# Shaping a nanobody against a UPF0223 protein

The target is the UPF0223 protein GCM10007971_20360 from Bacilli, or possibly one domain of it. Its binding site is a stretch of helical surface and neighboring loops that mixes hydrophobic, polar and charged side chains.

Target sequence: MSYSYPIDETWSQQEIVDVVNFFNLIEQAYENQVRRDDIIALYRRFKEIVPSKSEEKQLFATFTKASGYAPYPVVKQARNPEVKNIRM

Starting nanobody: EVQLVESGGGVVQPGGSLRLSCAASGFTFSDYLMYWYRQAAGIERELIASIIPDGSPNYVDSVKGRFTISRDNSENTMYLQMNSLRAEDTGLYYCATIVVDNRKVYDVWGQGTLVTVSS

Predicted complex (target, then binder):
Amino acid sequence: MSYSYPIDETWSQQEIVDVVNFFNLIEQAYENQVRRDDIIALYRRFKEIVPSKSEEKQLFATFTKASGYAPYPVVKQARNPEVKNIRM
Amino acid sequence: EVQLVESGGGVVQPGGSLRLSCAASGFTFSDYLMYWYRQAAGIERELIASIIPDGSPNYVDSVKGRFTISRDNSENTMYLQMNSLRAEDTGLYYCATIVVDNRKVYDVWGQGTLVTVSS
Repeated sequence: MSYSYPIDETWSQQEIVDVVNFFNLIEQAYENQVRRDDIIALYRRFKEIVPSKSEEKQLFATFTKASGYAPYPVVKQARNPEVKNIRM
Repeated sequence: EVQLVESGGGVVQPGGSLRLSCAASGFTFSDYLMYWYRQAAGIERELIASIIPDGSPNYVDSVKGRFTISRDNSENTMYLQMNSLRAEDTGLYYCATIVVDNRKVYDVWGQGTLVTVSS
């Protein structure tokens, strides 16, 4: 992995780790596959850190620009409880 | 200093089993998503398994059902149980993670442990 993660300067060390974990799992959904429940768990924590939809959109766009991976389609698939694994 | 150290590699016959360990130090291991990669001669490193902080595993298809990743957060150690080993599993096995230190993100790799599957 060789691209920068979007980091807000107001986040604590723990919050940065939690956001990085979430984006890493997004990458895994594109490069391999991930469990839906893992996406839901890490996205829930992400939303605790980034409750604003506007901020979420900006962070997702920044991540996509840096990585080429779009988080929203992964999160959208994870909302379907009939899906067990997500492979993009 | 952040370190990952693999152990448990060796020579094993086809169909055999090995258990690899990855000892972590210098960071709060329990907070991080962890990975196992492998590299056969002349091939790029390939991801084979990952595990999130709560111990939920993910695998690539080629090892699913044969390999089990796990972690012991109290011992700062990740494991890879490898069963039903095949010649194509031969390679150098690395543990890896992405660590946040001083608000910067770093790739961290171990030195690798060699697994050889041969008669």

All structures and outcomes here are computed predictions, and none has been tested by experiment. Residues are numbered sequentially along each chain, not by an antibody scheme. Every change is in the binder, whose binding loops are CDR1, CDR2 and CDR3. Each variant is made from the best design so far and compared with it.

## The three loops along the target's surface

Does changing leucine 33 to phenylalanine and asparagine 58 to aspartate reduce affinity? Yes, predicted affinity falls sharply, and both changes are dropped. Binder Leu33 rested against target Asn24, while binder Asn58 hydrogen-bonded to target Asp38 and the Arg35 backbone. An aspartate might repel Asp38, but the variant has no reliable modelled position, so that is a guess.

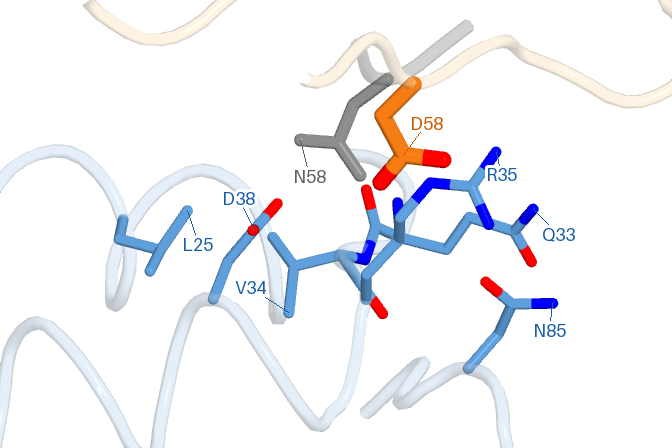
Asparagine 58 to aspartate near target Arg35 and Asp38, with the old side chain gray, the new one orange and target residues blue. Dashes in these pictures mark polar contacts in a single prediction; only those that persist from model to model count as bonds in the text.

Can I order serine 56 to glutamate with arginine 103 to leucine without worrying about losing binding? Yes, binding is predicted to improve, and both carry forward. Binder Ser56 hydrogen-bonded to target Arg35 and Asp38, which Glu56 only grazes. Binder Leu103 still touches target Glu9 but gives up arginine's hydrogen bonds to the target backbone. Although binder Leu47 gains contact with target Asn32, the contacts do not readily explain the improvement.

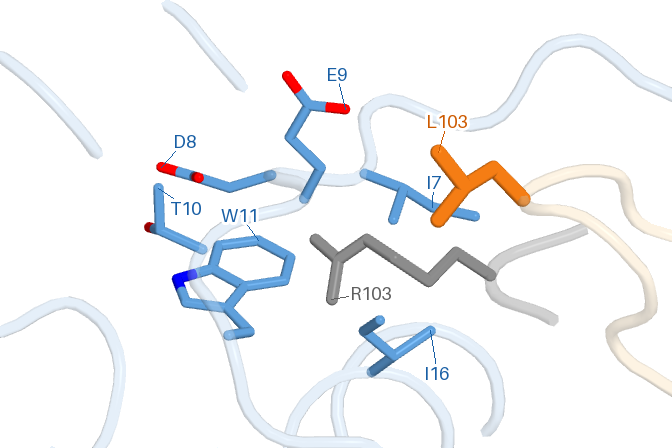
Arginine 103 to leucine near target Asp8, Glu9 and Trp11.

Is leucine 33 to lysine with asparagine 58 to arginine bad news for binding? Yes, predicted binding suffers badly, and neither stays. Binder Leu33 lay against target Asn21 and Leu25, and binder Asn58 against target Arg35. Positive charges may be unwelcome beside a leucine and an arginine, though this variant cannot be placed with confidence.

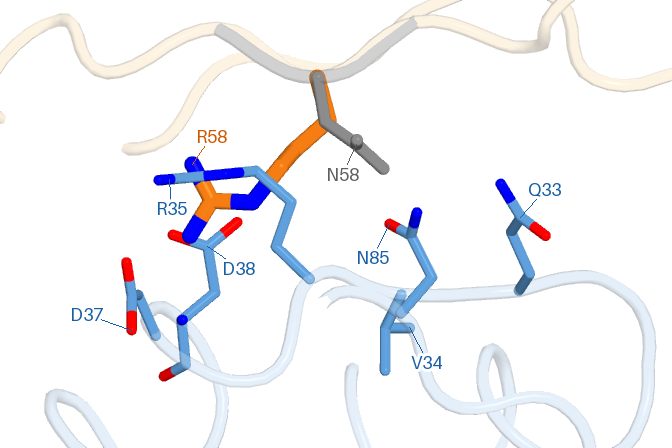
Asparagine 58 to arginine, laid onto the earlier design's pose, near target Arg35 and Asp38.

Does changing asparagine 58 to glutamine and isoleucine 98 to serine reduce affinity? Yes, predicted affinity drops, so the pair is discarded. Binder residue 58 moves from target Arg35 to Gln33 and Val34. Binder Ile98 pressed against target Asn24, whereas the small, polar serine only skims that area, which may leave it underfilled.

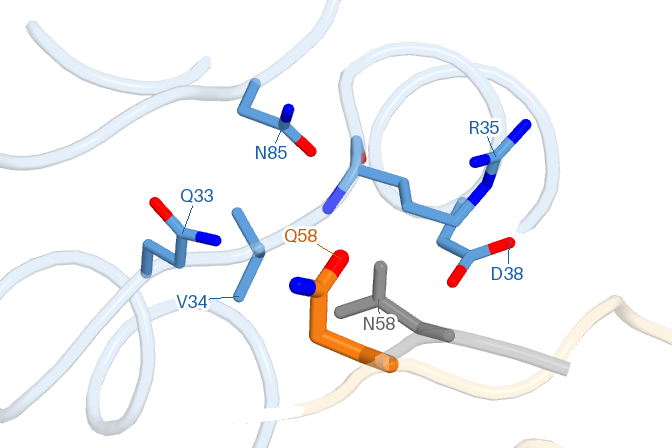
Asparagine 58 to glutamine near target Gln33, Val34 and Arg35.

Can I order tyrosine 59 to threonine with aspartate 107 to asparagine without losing binding? Yes, binding is expected to improve, and both are kept. Binder residue 59 only brushes target Gln33, before and after. Binder residue 107 trades a backbone hydrogen bond with target Met1 for a hydrogen bond and packing with Tyr3, and binder Ile52 reaches target Leu42. Either change could be responsible.

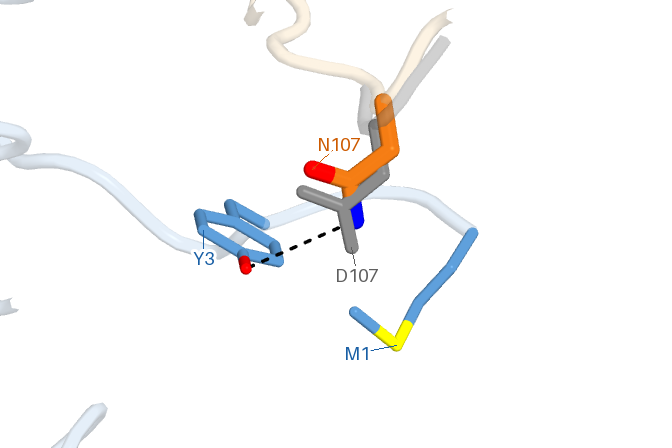
Aspartate 107 to asparagine near target Met1 and Tyr3.

## Around target Val17 and Asn21

Is tyrosine 32 to leucine with proline 53 to aspartate bad news for binding? Yes, modelled binding is much weaker, and both are dropped. Binder Leu32 keeps tyrosine's contact with target Val17, while binder Asp53 loses proline's faint touch on target Asn21. Such small differences do not explain the fall; perhaps proline's rigid ring helps shape CDR2.

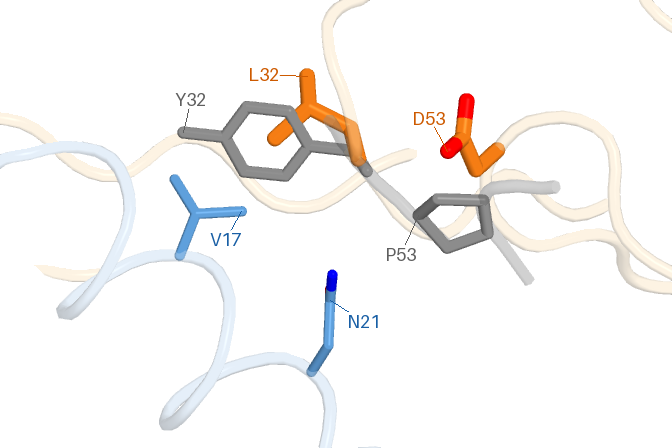
Tyrosine 32 to leucine and proline 53 to aspartate near target Val17 and Asn21.

Does changing tyrosine 32 to isoleucine, asparagine 58 to tyrosine and leucine 103 to asparagine reduce affinity? Yes, predicted affinity falls steeply, and none is kept. Binder Tyr58 spreads over target Gln33, Val34, Arg35 and Asn85, and binder residue 103 shifts from target Glu9 to Ile7. However, binder residue 32 leaves target Val17, and binder Val100 leaves target Ile16. Those hydrophobic losses may outweigh the gains.

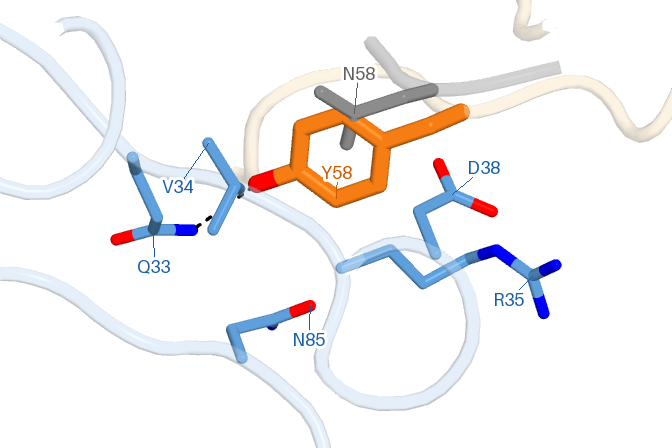
Asparagine 58 to tyrosine near target Gln33, Val34, Arg35 and Asn85.

Can I order tyrosine 32 to phenylalanine with proline 53 to valine without losing binding? No, binding is expected to drop, so neither stays. Binder Phe32 still covers target Val17, but binder Val53 makes no lasting contact. Binder Leu33 also loses its backbone hydrogen bond to target Asn21, suggesting that CDR1 sits less well.

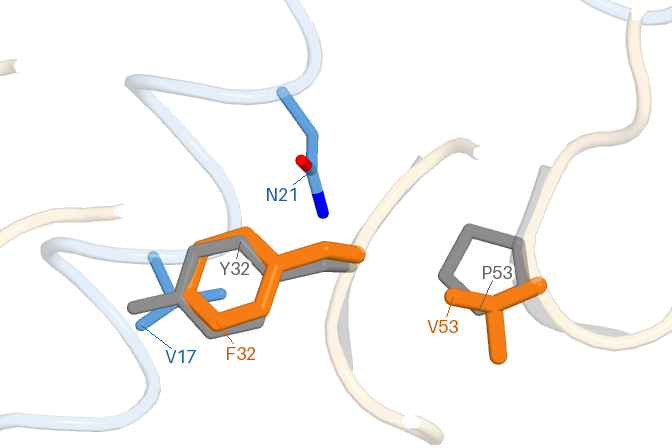
Tyrosine 32 to phenylalanine and proline 53 to valine near target Val17 and Asn21.

Is isoleucine 52 to threonine with isoleucine 98 to phenylalanine bad news for binding? Yes, predicted binding suffers greatly, and both are discarded. Binder Thr52 keeps contact with target Asp38 but loses hydrophobic Leu42. Binder Phe98 leaves target Tyr3 and covers Val20, Asn21 and Asn24, while binder Leu33 and Tyr35 lose their packing against that same Asn24. The ring may be crowding its neighbors.

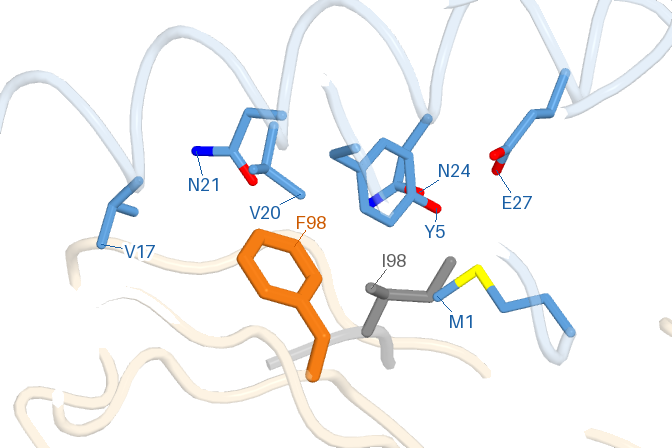
Isoleucine 98 to phenylalanine near target Val20, Asn21 and Asn24.

## The stretch from target Asn24 to Asp38

Does changing tyrosine 35 to arginine, glutamate 56 to aspartate and isoleucine 98 to valine reduce affinity? No, predicted affinity rises, and all three carry forward. Binder Arg35 preserves tyrosine's contacts with target Asn24 and Gln28 and adds a salt bridge to Glu27. Binder Asp56 forms a salt bridge with the target's own Arg35, which the longer glutamate merely leaned on. Binder Val98 trades target Tyr3 for Tyr5 and Val20. In the binder's framework, Tyr37 and the Leu47 backbone gain hydrogen bonds to target Glu31 and Asn32, respectively. No single change can take the credit.

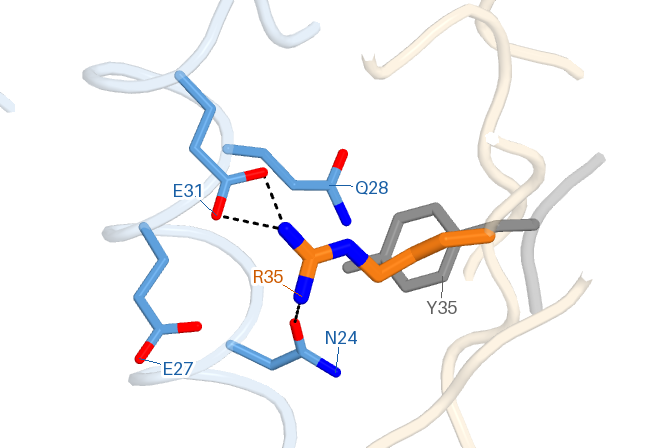
Tyrosine 35 to arginine near target Asn24, Glu27 and Gln28.

Can I order arginine 35 to tyrosine, aspartate 56 to serine and threonine 59 to tyrosine without losing binding? No, a large drop is predicted, and none is kept. Restoring these starting residues brings back hydrogen bonds from binder Ser56 to target Arg35 and Asp38, and from the binder's Tyr59 backbone to target Asn32. These apparently cannot replace the two salt bridges and the new framework hydrogen bonds, all of which disappear.

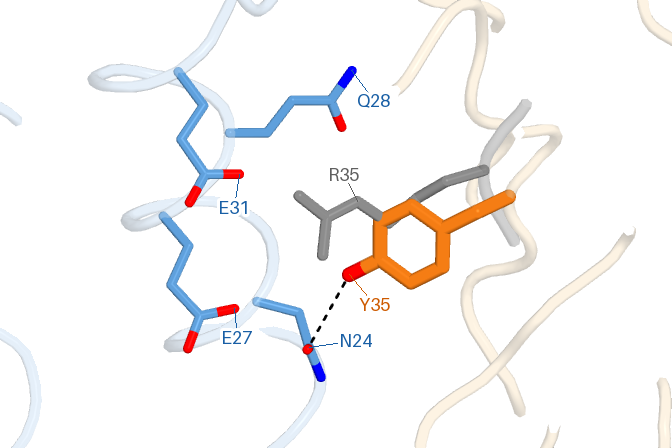
Arginine 35 to tyrosine near target Asn24, Glu27 and Glu31.

Is aspartate 56 to serine with asparagine 107 to leucine bad news for binding? Yes, predicted binding suffers, so both are dropped. Binder residue 56 exchanges its salt bridge with target Arg35 for hydrogen bonds. Binder Leu107 rests on target Met1 but lacks asparagine's hydrogen bond to that backbone. Binder Tyr37 also loses its bond to target Glu31, which may contribute.

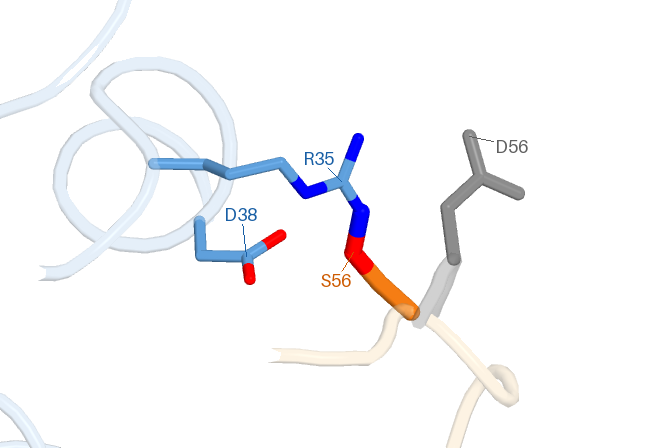
Aspartate 56 to serine near target Arg35 and Asp38.

Does changing arginine 35 to tyrosine and threonine 59 to tyrosine reduce affinity? Yes, computed affinity falls, and neither stays. Binder Tyr35 holds target Asn24 and Gln28 without bridging to Glu27, binder Tyr59 finds no stable partner, and the same framework hydrogen bonds vanish. The earlier triple reversal fares worse and differs only in having Ser56, which suggests that aspartate is the better residue there.

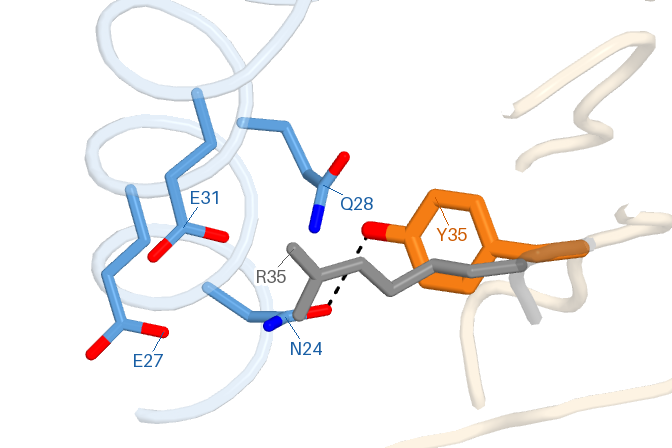
Arginine 35 to tyrosine near target Asn24, Glu27 and Gln28.

## The surface around target Val20 and Leu25

Can I order arginine 35 to threonine with valine 98 to methionine without losing binding? Yes, binding is predicted to improve, and both are kept. Binder Thr35 hydrogen-bonds to target Gln28 and gives up the Glu27 salt bridge, so that bridge appears dispensable. Flexible binder Met98 stays against target Tyr5 and Asn24 but leaves Val20. The gain may come from a closer fit nearby, where binder Ile52 and Asn58 now meet target Leu25 and Val34, respectively.

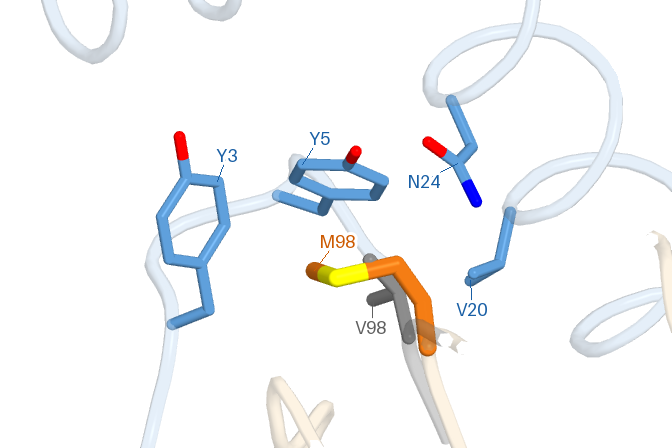
Valine 98 to methionine near target Tyr5, Val20 and Asn24.

Is isoleucine 52 to methionine with valine 100 to tryptophan bad news for binding? Yes, modelled binding weakens, and both are discarded. Binder Met52 retains target Leu42 but loses Leu25 and Asp38. Binder Trp100 keeps target Ile16 and reaches Ile7 and Gln13 at the expense of Val17 and Val20. Compact, branched side chains may fit better. Binder Asp56 also ends up near target Asp38, a possible source of repulsion.

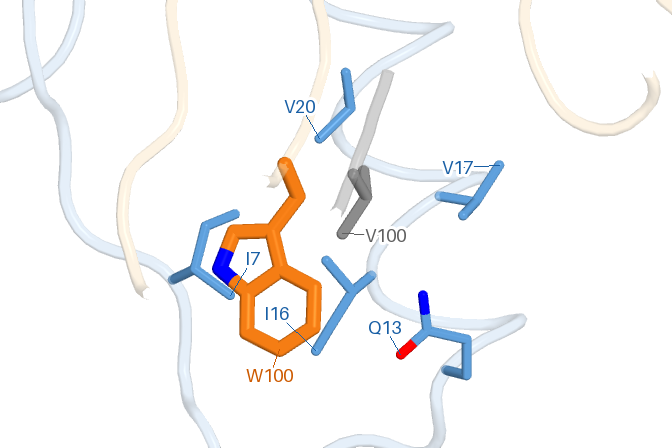
Valine 100 to tryptophan near target Ile7, Ile16, Val17 and Val20.

Does changing leucine 33 to phenylalanine, asparagine 58 to tyrosine and tyrosine 106 to lysine reduce affinity? Yes, predicted affinity drops sharply, and none is kept. Binder Phe33 extends beyond target Leu25 onto Asn24 and Gln28, binder Tyr58 loses target Val34, and binder residue 106 has no persistent contact in either form. Binder Thr35 and Tyr37 lose their respective hydrogen bonds to target Gln28 and Glu31, perhaps disturbed by the added bulk.

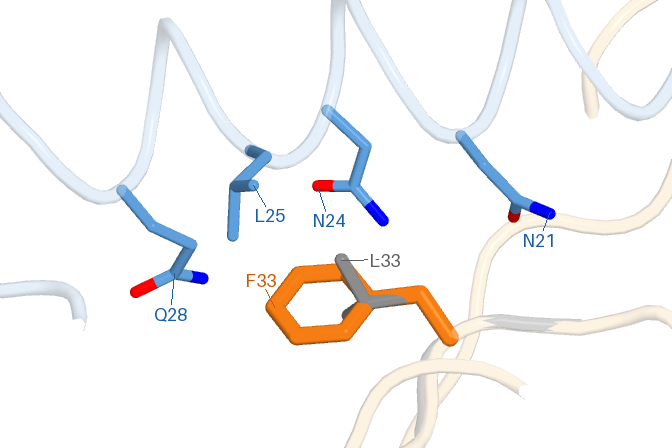
Leucine 33 to phenylalanine near target Asn24, Leu25 and Gln28.

## The whole interface

The best design overall is the variant that introduces Thr35 and Met98. It also carries Asp56, Thr59, Leu103 and Asn107. Its interface is modelled with confidence, and it is predicted to bind far better than the starting nanobody.

Final sequence: EVQLVESGGGVVQPGGSLRLSCAASGFTFSDYLMTWYRQAAGIERELIASIIPDGDPNTVDSVKGRFTISRDNSENTMYLQMNSLRAEDTGLYYCATMVVDNLKVYNVWGQGTLVTVSS

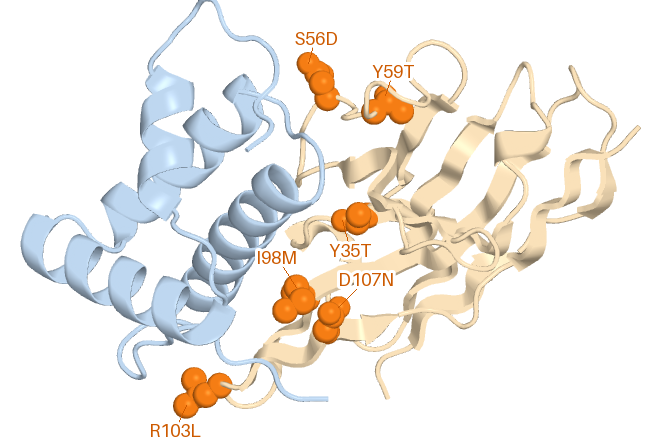
The final complex, with the target pale blue, the binder pale orange and side chains that differ from the start as orange spheres.

On the target's hydrophobic surface, the predictions favor moderately sized nonpolar side chains: binder Leu33 and Ile52 around target Leu25, binder Met98 and Val105 on target Tyr5, and binder Val100 across target Ile16, Val17 and Val20. Binder Tyr32 also covers target Val17.

On the polar surface, they favor backbone hydrogen bonds from binder Asp31 and Leu33 to target Asn21, hydroxyls from binder Thr35 and Ser50 toward target Gln28, and a short acid, binder Asp56, opposite target Arg35. The small amide of binder Asn58 suits the target's Gln33 backbone. The framework appears to matter too: once binder Tyr37 hydrogen-bonds to target Glu31, every variant that loses the bond fares worse.

The predictions argue against aromatic rings at binder positions 33, 58, 98 and 100, charges at 33 and 58, serine at 98, and replacing Tyr32, Ile52 or Pro53. Each of these changes comes with others, so the warnings are inferences rather than isolated effects.